# Fitting a helical minibinder to a Nitrospina response regulator

The site on this Nitrospina response regulator posed a problem of mixed chemistry. Its helices exposed leucine, valine and phenylalanine side chains right beside acids, lysines and an asparagine. A binder had to cover the greasy surface without depriving those polar neighbours of water or hydrogen-bond partners.

The target sequence, possibly one domain of the full protein, was: MDILLIDQESEVLDLLENLIRFASPEGNGWSIQKTNKPEDAVQLALQNGFDLVVMDPRFSEKWGLPLIKTIREVRPRTTVIVLCNCGSDLCSLYCRDRYREFGVNHHVDKTKGLLGIPGMVRDCQRNAAVC

The starting design, a 94-residue minibinder, was: SLGREQAKQFIKKINEMDDPKLALSLFKSFMKFLKKQGIELTKEEDQEVVKAVLKKVFPEMLDELKDFVKKTYGGKGSLESVLKLVDKNAKEIN

Folding the sequences together gives this model.
Amino acid sequence: MDILLIDQESEVLDLLENLIRFASPEGNGWSIQKTNKPEDAVQLALQNGFDLVVMDPRFSEKWGLPLIKTIREVRPRTTVIVLCNCGSDLCSLYCRDRYREFGVNHHVDKTKGLLGIPGMVRDCQRNAAVC
Amino acid sequence: SLGREQAKQFIKKINEMDDPKLALSLFKSFMKFLKKQGIELTKEEDQEVVKAVLKKVFPEMLDELKDFVKKTYGGKGSLESVLKLVDKNAKEIN
């Protein structure tokens, strides 16, 4: 699997990488690219095909939400997990409606933790294994 | 509440792991993530998390665990109690 992680905070990127590597026995062989730089994130996400993109759109005020929309439109087979950090019922409902329109596969609130992500990665792996 | 649920989920995840080096790596990144998010664990939650990690990293990574605990809790009232827990449990594993 080819995986791209995008978040402003290296602490999030490091935890995500550890969780993804442990999601499957095959995780050690997966290509995981991490970035917290907006210019690299946009270039990588649009110029390369990834099986999975995990992204907090707040990495760039200019590009965050537009990048999600573009990935889903141009690369519909790419699984997208969107991270947020709001913890409110209003944000959860509002973000869910927006992301459902784009076909985003998962929406994760960082205030409730990232430890549910291994299950989402295993789901992505099973779909990618279907030839 | 946020800390309690995350500590519970972390302990469940760490218990599934077999590799001491990977278990320690996960623990370090988890604690740094909590700090960055402004999520504090209670003294009891800190002890439960470190106890679970110790079971996975002893004896191979014990010194690295102790070094990380000192850096993480060095300005907190929980430091001494967490270090005492590590030392006590390490002696009992013999």

All structures were predicted, and every verdict on binding came from scoring their interfaces rather than from measurement.

In the starting model, binder helix 2 ran along the target from F22, past N18 and L15, to E9. Binder helix 1 lay against the target's T111 to L115. Each mutant was made from the best design so far, called the reference, and compared with it.

## Helix 2 against the target's N18 and L15

The first mutant, S to H at position 25 in helix 2, scored far below the reference. The serine had hydrogen-bonded to the target's N18 through both side chain and backbone, whereas the mutant had no reliable binding pose. Histidine can also form hydrogen bonds, but its ring was probably too bulky for so close an approach.

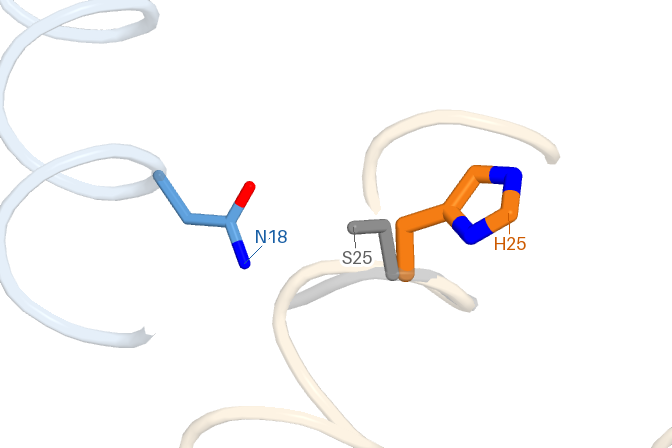
S to H at position 25 near the target's N18, overlaid on the reference pose, with the old side chain gray, the new one orange and target residues blue. The close-ups each come from a single predicted structure, whose polar contacts are dashed; a bond that most other predictions lack is treated as absent in the text.

F to T at position 33, two helical turns along, was predicted to weaken binding severely. The phenylalanine had rested against the target's V12, L15 and L114, and with threonine the complex could not be modelled with confidence. A short, partly polar side chain presumably left that hydrophobic patch unfilled.

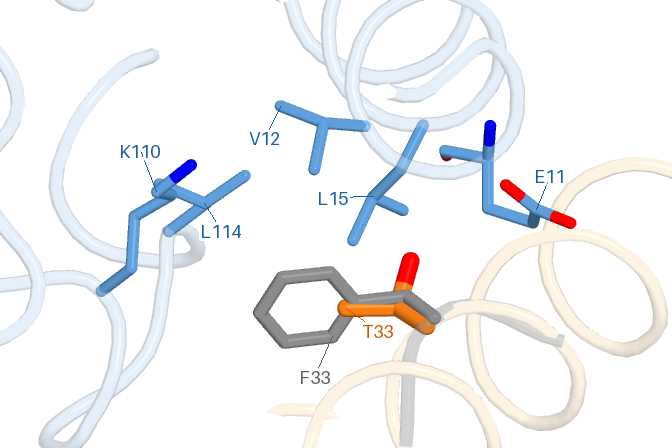
F to T at position 33, overlaid on the reference pose, with target residues including V12, L15 and L114.

The mutant with F to H at position 33 underperformed in silico by a wide margin. Histidine kept a flat aromatic ring, yet no dependable pose emerged. Its polar nitrogens would find few partners among the target's valine and leucines, which suggested that the position needed hydrophobicity as well as shape.

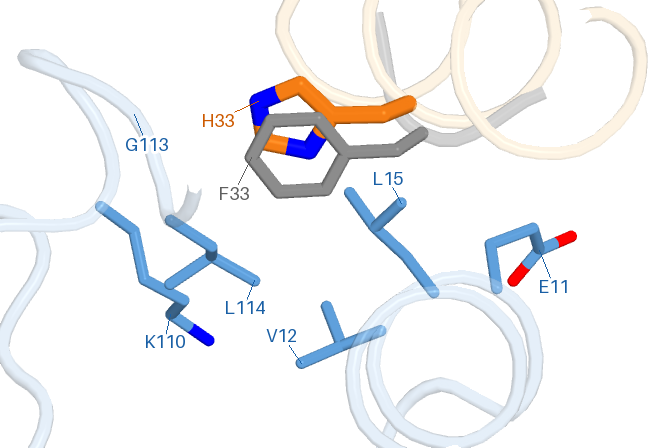
F to H at position 33, overlaid on the reference pose, with the target's V12, L15 and L114 among the residues drawn.

## Both helices along the target's T111 to L115 and the adjoining helix

Q to S at position 9 in helix 1 was predicted to be tolerated, with essentially no change. Serine lay against the target's L115 as glutamine had, and the binder's F30 gained contact with that leucine. The long amide appeared dispensable, but with no gain the reference kept Q9.

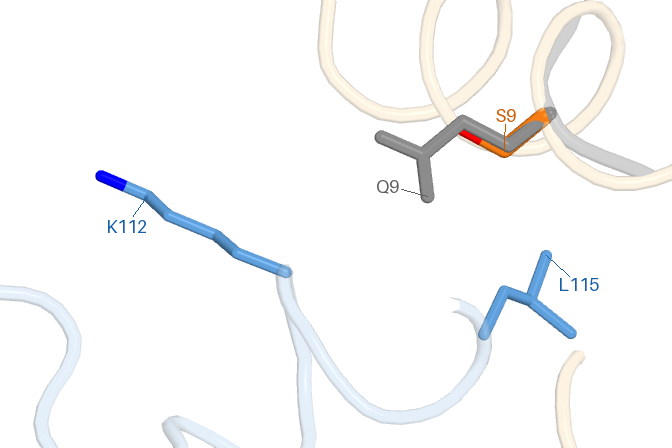
Q to S at position 9, with the target's K112 and L115.

Predicted affinity was much lower after S to W at position 29 in helix 2. The serine had nestled against the target's D14 and L15 while hydrogen-bonding to N18. The mutant lacked a credible pose, plausibly because an indole could not fit where the helices came so close.

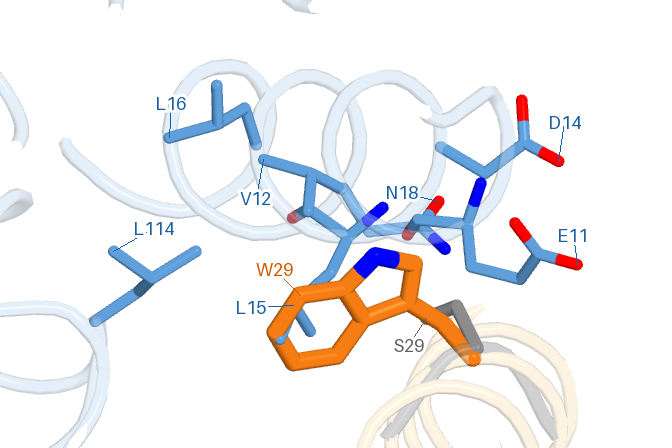
S to W at position 29, overlaid on the reference pose, with target residues including D14, L15 and N18.

L to F at position 2, at the start of helix 1, scored below the reference. Leucine had touched the target's T111, while phenylalanine leaned on K112 instead. The rigid ring may have suited this edge less well, although the exchange of neighbours did not itself explain the decline.

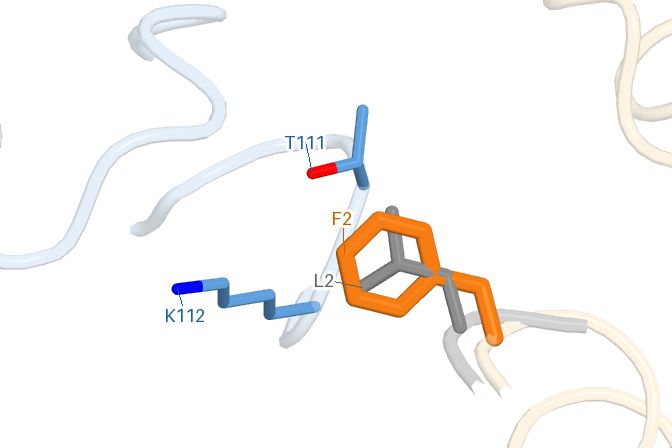
L to F at position 2, with the target's T111 and K112.

F to H at position 30 in helix 2 was predicted to be highly damaging. The phenylalanine had only grazed the target's L15 and L115, yet the histidine mutant had no trustworthy pose. Such light contact hardly accounted for the loss, so the ring may also have supported the binder's own hydrophobic core.

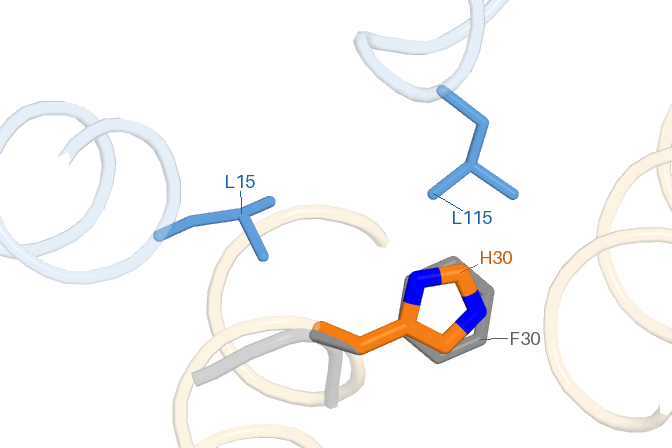
F to H at position 30, with the target's L15 and L115.

With F to Y at position 10 in helix 1, the design underperformed the reference in silico. Either ring just brushed the target's L115, but the binder's L26 lost its packing against the target's L19. The added hydroxyl may have been awkward in a nonpolar space and shifted nearby side chains.

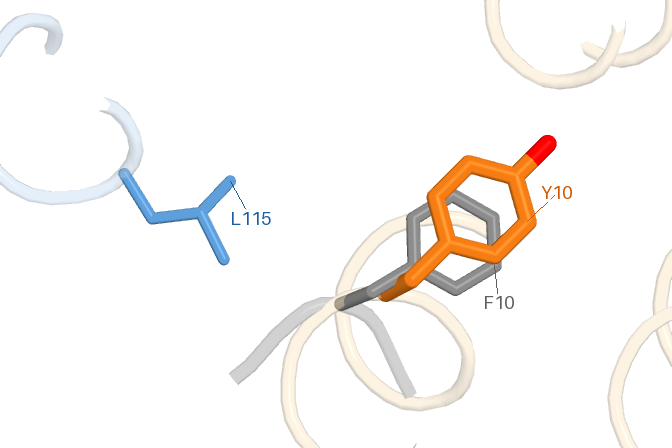
F to Y at position 10, with the target's L115.

S to Q at position 29 was predicted to weaken binding greatly. Glutamine could in principle have replaced the serine's hydrogen bond to the target's N18, but the model found no convincing placement for the binder. As with tryptophan, lack of room beside the target's D14 and L15 was the likely cause.

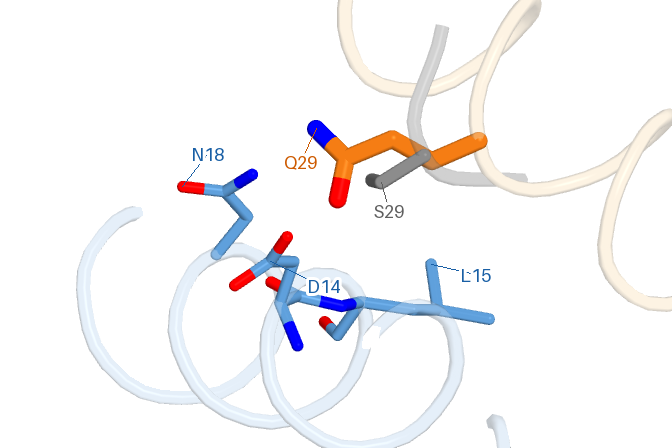
S to Q at position 29, with the target's D14, L15 and N18.

## The loop over the target's F22, and the contact with L15 and L115

M to I at position 17, in the loop between helices 1 and 2, scored level with the reference. Both side chains packed against the target's F22, so this contact seemed to accept either a flexible or a branched hydrophobic residue. Methionine was retained.

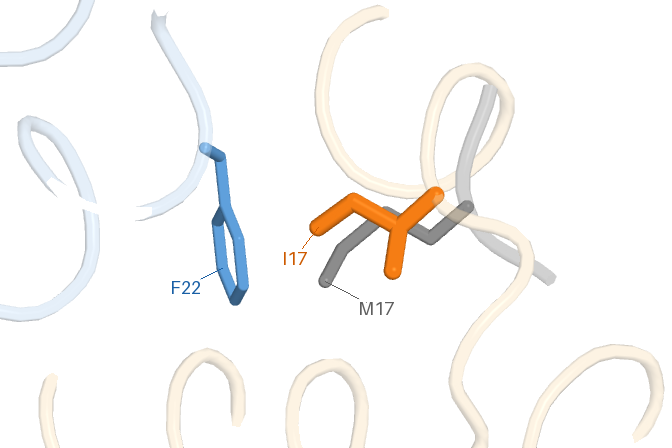
M to I at position 17, with the target's F22.

For F to V at position 30, predicted affinity was far lower. The faint contacts with the target's L15 and L115 gave way to an uncertain pose. Valine preserved hydrophobicity and the earlier histidine preserved a ring, but neither sufficed. The inference was that position 30 needed bulk and nonpolar character together.

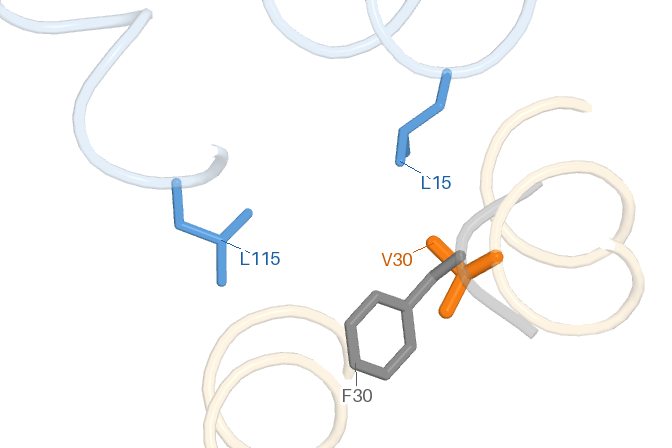
F to V at position 30, with the target's L15 and L115.

## Helix 4 and the end of helix 2 near the target's E9

L to F at position 65 in helix 4 outperformed the reference in silico. Neither residue made persistent contact with the target, so the contacts offered no explanation. The larger ring might have improved packing within the binder. This mutant became the reference, and F65 was carried forward.

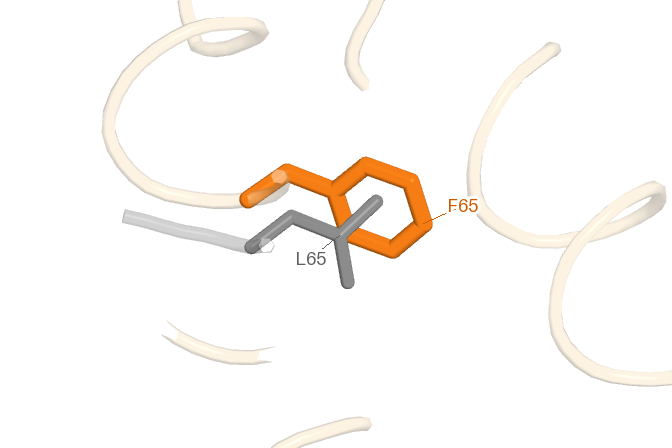
L to F at position 65, with no target residue near enough to be drawn.

Q to K at position 37, toward the end of helix 2, was predicted to strengthen binding. The glutamine's hydrogen bond to the target's E9 became a salt bridge, although the lysine also sat near the target's positively charged K110. Elsewhere, the binder's Q6 gained a hydrogen bond to the backbone of target K112, and its F33 reached target T111. Attraction to the acid and the added contacts apparently outweighed any repulsion. The new reference carried both F65 and K37.

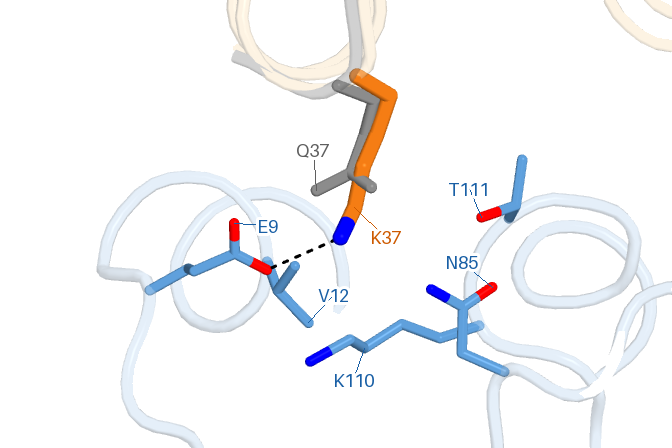
Q to K at position 37, with target residues including E9, N85 and K110.

## The middle of helix 2 and the neighbouring face of helix 1

F to D at position 33 scored far below this reference. The phenylalanine had by then contacted the target's V12, L15, T111 and L114, and aspartate left the binding pose unresolved. Burying a carboxylate there would be costly, and the target's nearby E11 could have repelled it. Like threonine and histidine, it lacked a large nonpolar surface.

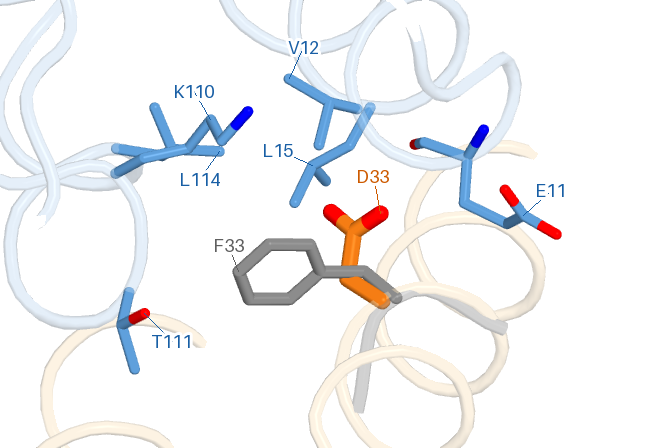
F to D at position 33, overlaid on the reference pose, with target residues including E11, V12, L15 and L114.

S to N at position 29 was predicted to be severely damaging. Asparagine was the smallest replacement tried here, yet no reliable pose remained to show the serine's former contacts with the target's D14, L15 and N18. Even a modest increase in size seemed to be too much.

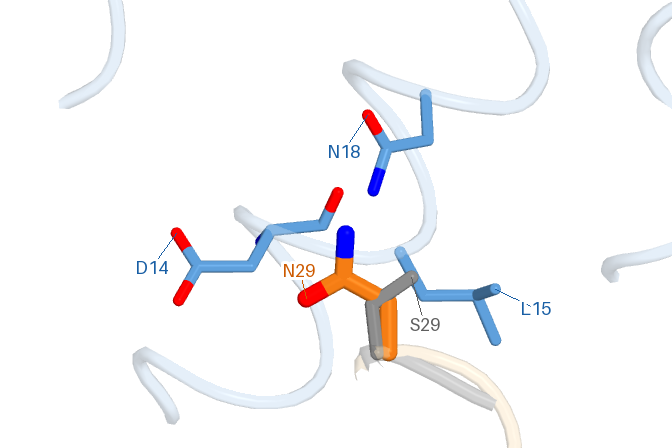
S to N at position 29, overlaid on the reference pose, with the target's D14, L15 and N18.

F to Y at position 10, now made alongside F65 and K37, scored far below the reference. The ring still only skimmed the target's L115, but helix 1 lost the packing of L2 on target K112 and the bond from Q6 to that residue's backbone. The binder's K13 also moved away from the like-charged R122 of the target, evidently without compensating. In both backgrounds the hydroxyl seemed to disturb contacts beyond its own position.

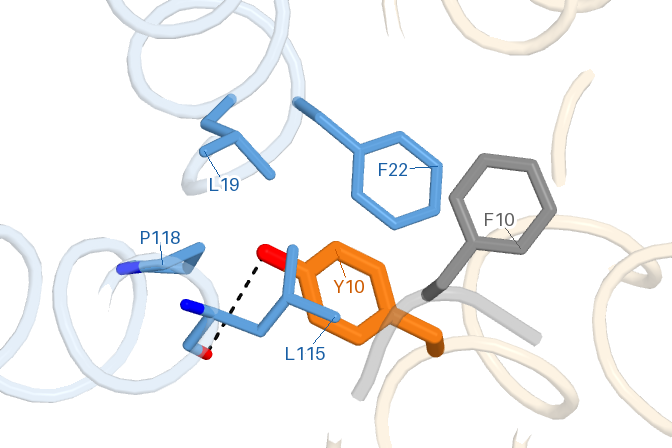
F to Y at position 10, with the old binder overlaid on the new pose and the target's L19, F22, L115 and P118 drawn.

## The rim of the interface and the loop at position 58

K to S at position 32 in helix 2 left predicted affinity about the same. Both residues made only glancing contact with the target's E11. Despite their opposite charges, the lysine and that glutamate apparently contributed little as a pair. The reference kept K32.

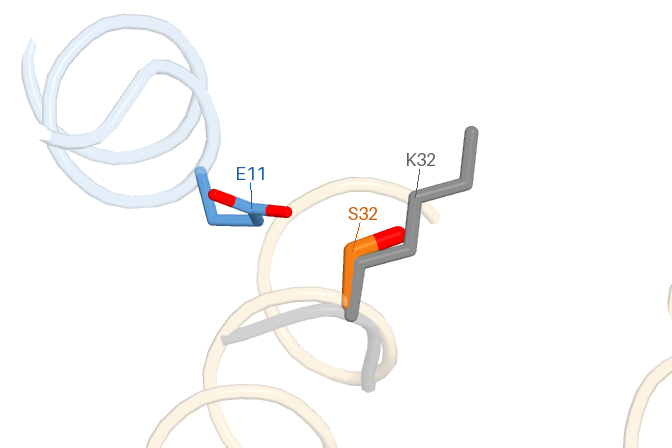
K to S at position 32, with the target's E11.

L to I at position 22, early in helix 2, was predicted to be tolerated. In this reference the leucine had lightly touched the target's N28, whereas isoleucine packed against the target's F22. That contact brought no clear benefit, and the edit was not carried forward.

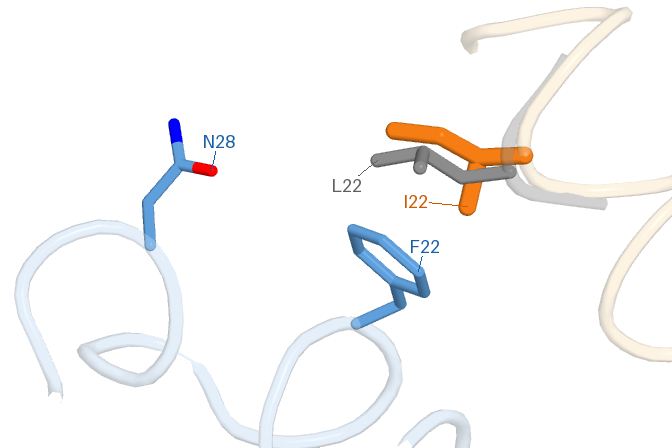
L to I at position 22, with the target's F22 and N28.

F to D at position 58, in a binder loop, scored above the reference. Neither side chain had lasting contact with the target, but the interface changed elsewhere. The binder's K13 left the like-charged target R122 and packed on target F22. The binder's D19 gained a hydrogen bond to target N28, and its L22 packed on target N18. The edit may have adjusted how the binder sat, though the route was unclear. This mutant became the reference.

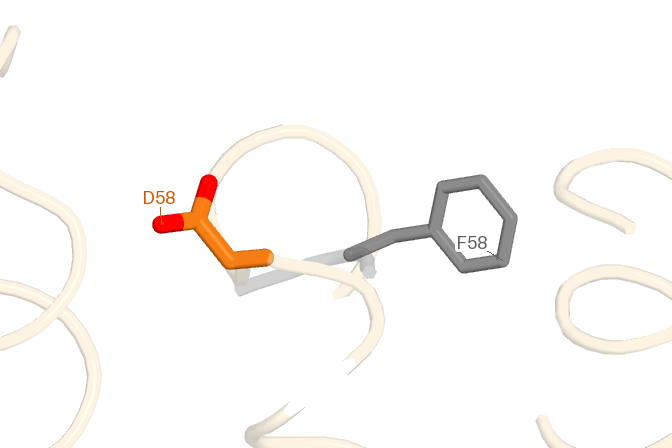
F to D at position 58, with the old binder overlaid on the new pose and no target residue near enough to be drawn.

## What this target wants from a binder

The best design combined L to F at position 65, Q to K at position 37 and F to D at position 58. It scored far above the starting design, and its interface was predicted with confidence.

Its sequence was: SLGREQAKQFIKKINEMDDPKLALSLFKSFMKFLKKKGIELTKEEDQEVVKAVLKKVDPEMLDEFKDFVKKTYGGKGSLESVLKLVDKNAKEIN

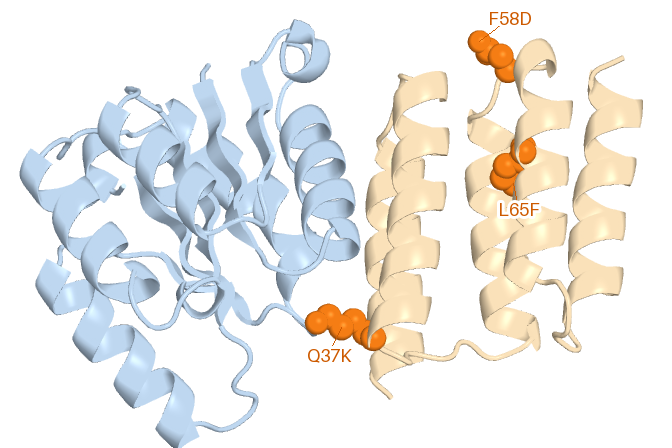
The final complex, with the target pale blue, the binder pale orange and side chains that differ from the start as orange spheres.

The predictions favored an interface carried by binder helix 2. It needed a large nonpolar ring at position 33 over the target's V12, L15 and L114, and small serines at positions 25 and 29 to hydrogen-bond with the target's N18. Lysine at position 37 was preferred to glutamine opposite the target's E9.

Phenylalanine was also favored at binder positions 10 and 30 despite little direct contact, and leucine was preferred to phenylalanine at position 2. Positions 9, 17, 22 and 32 each accepted the one alternative tried. Away from the target, F65 and D58 were predicted to be advantageous for reasons that remained uncertain.

The edits to avoid, by these predictions, were larger side chains at binder positions 25 and 29, smaller or more polar ones at 30 and 33, and a hydroxyl on the ring at position 10.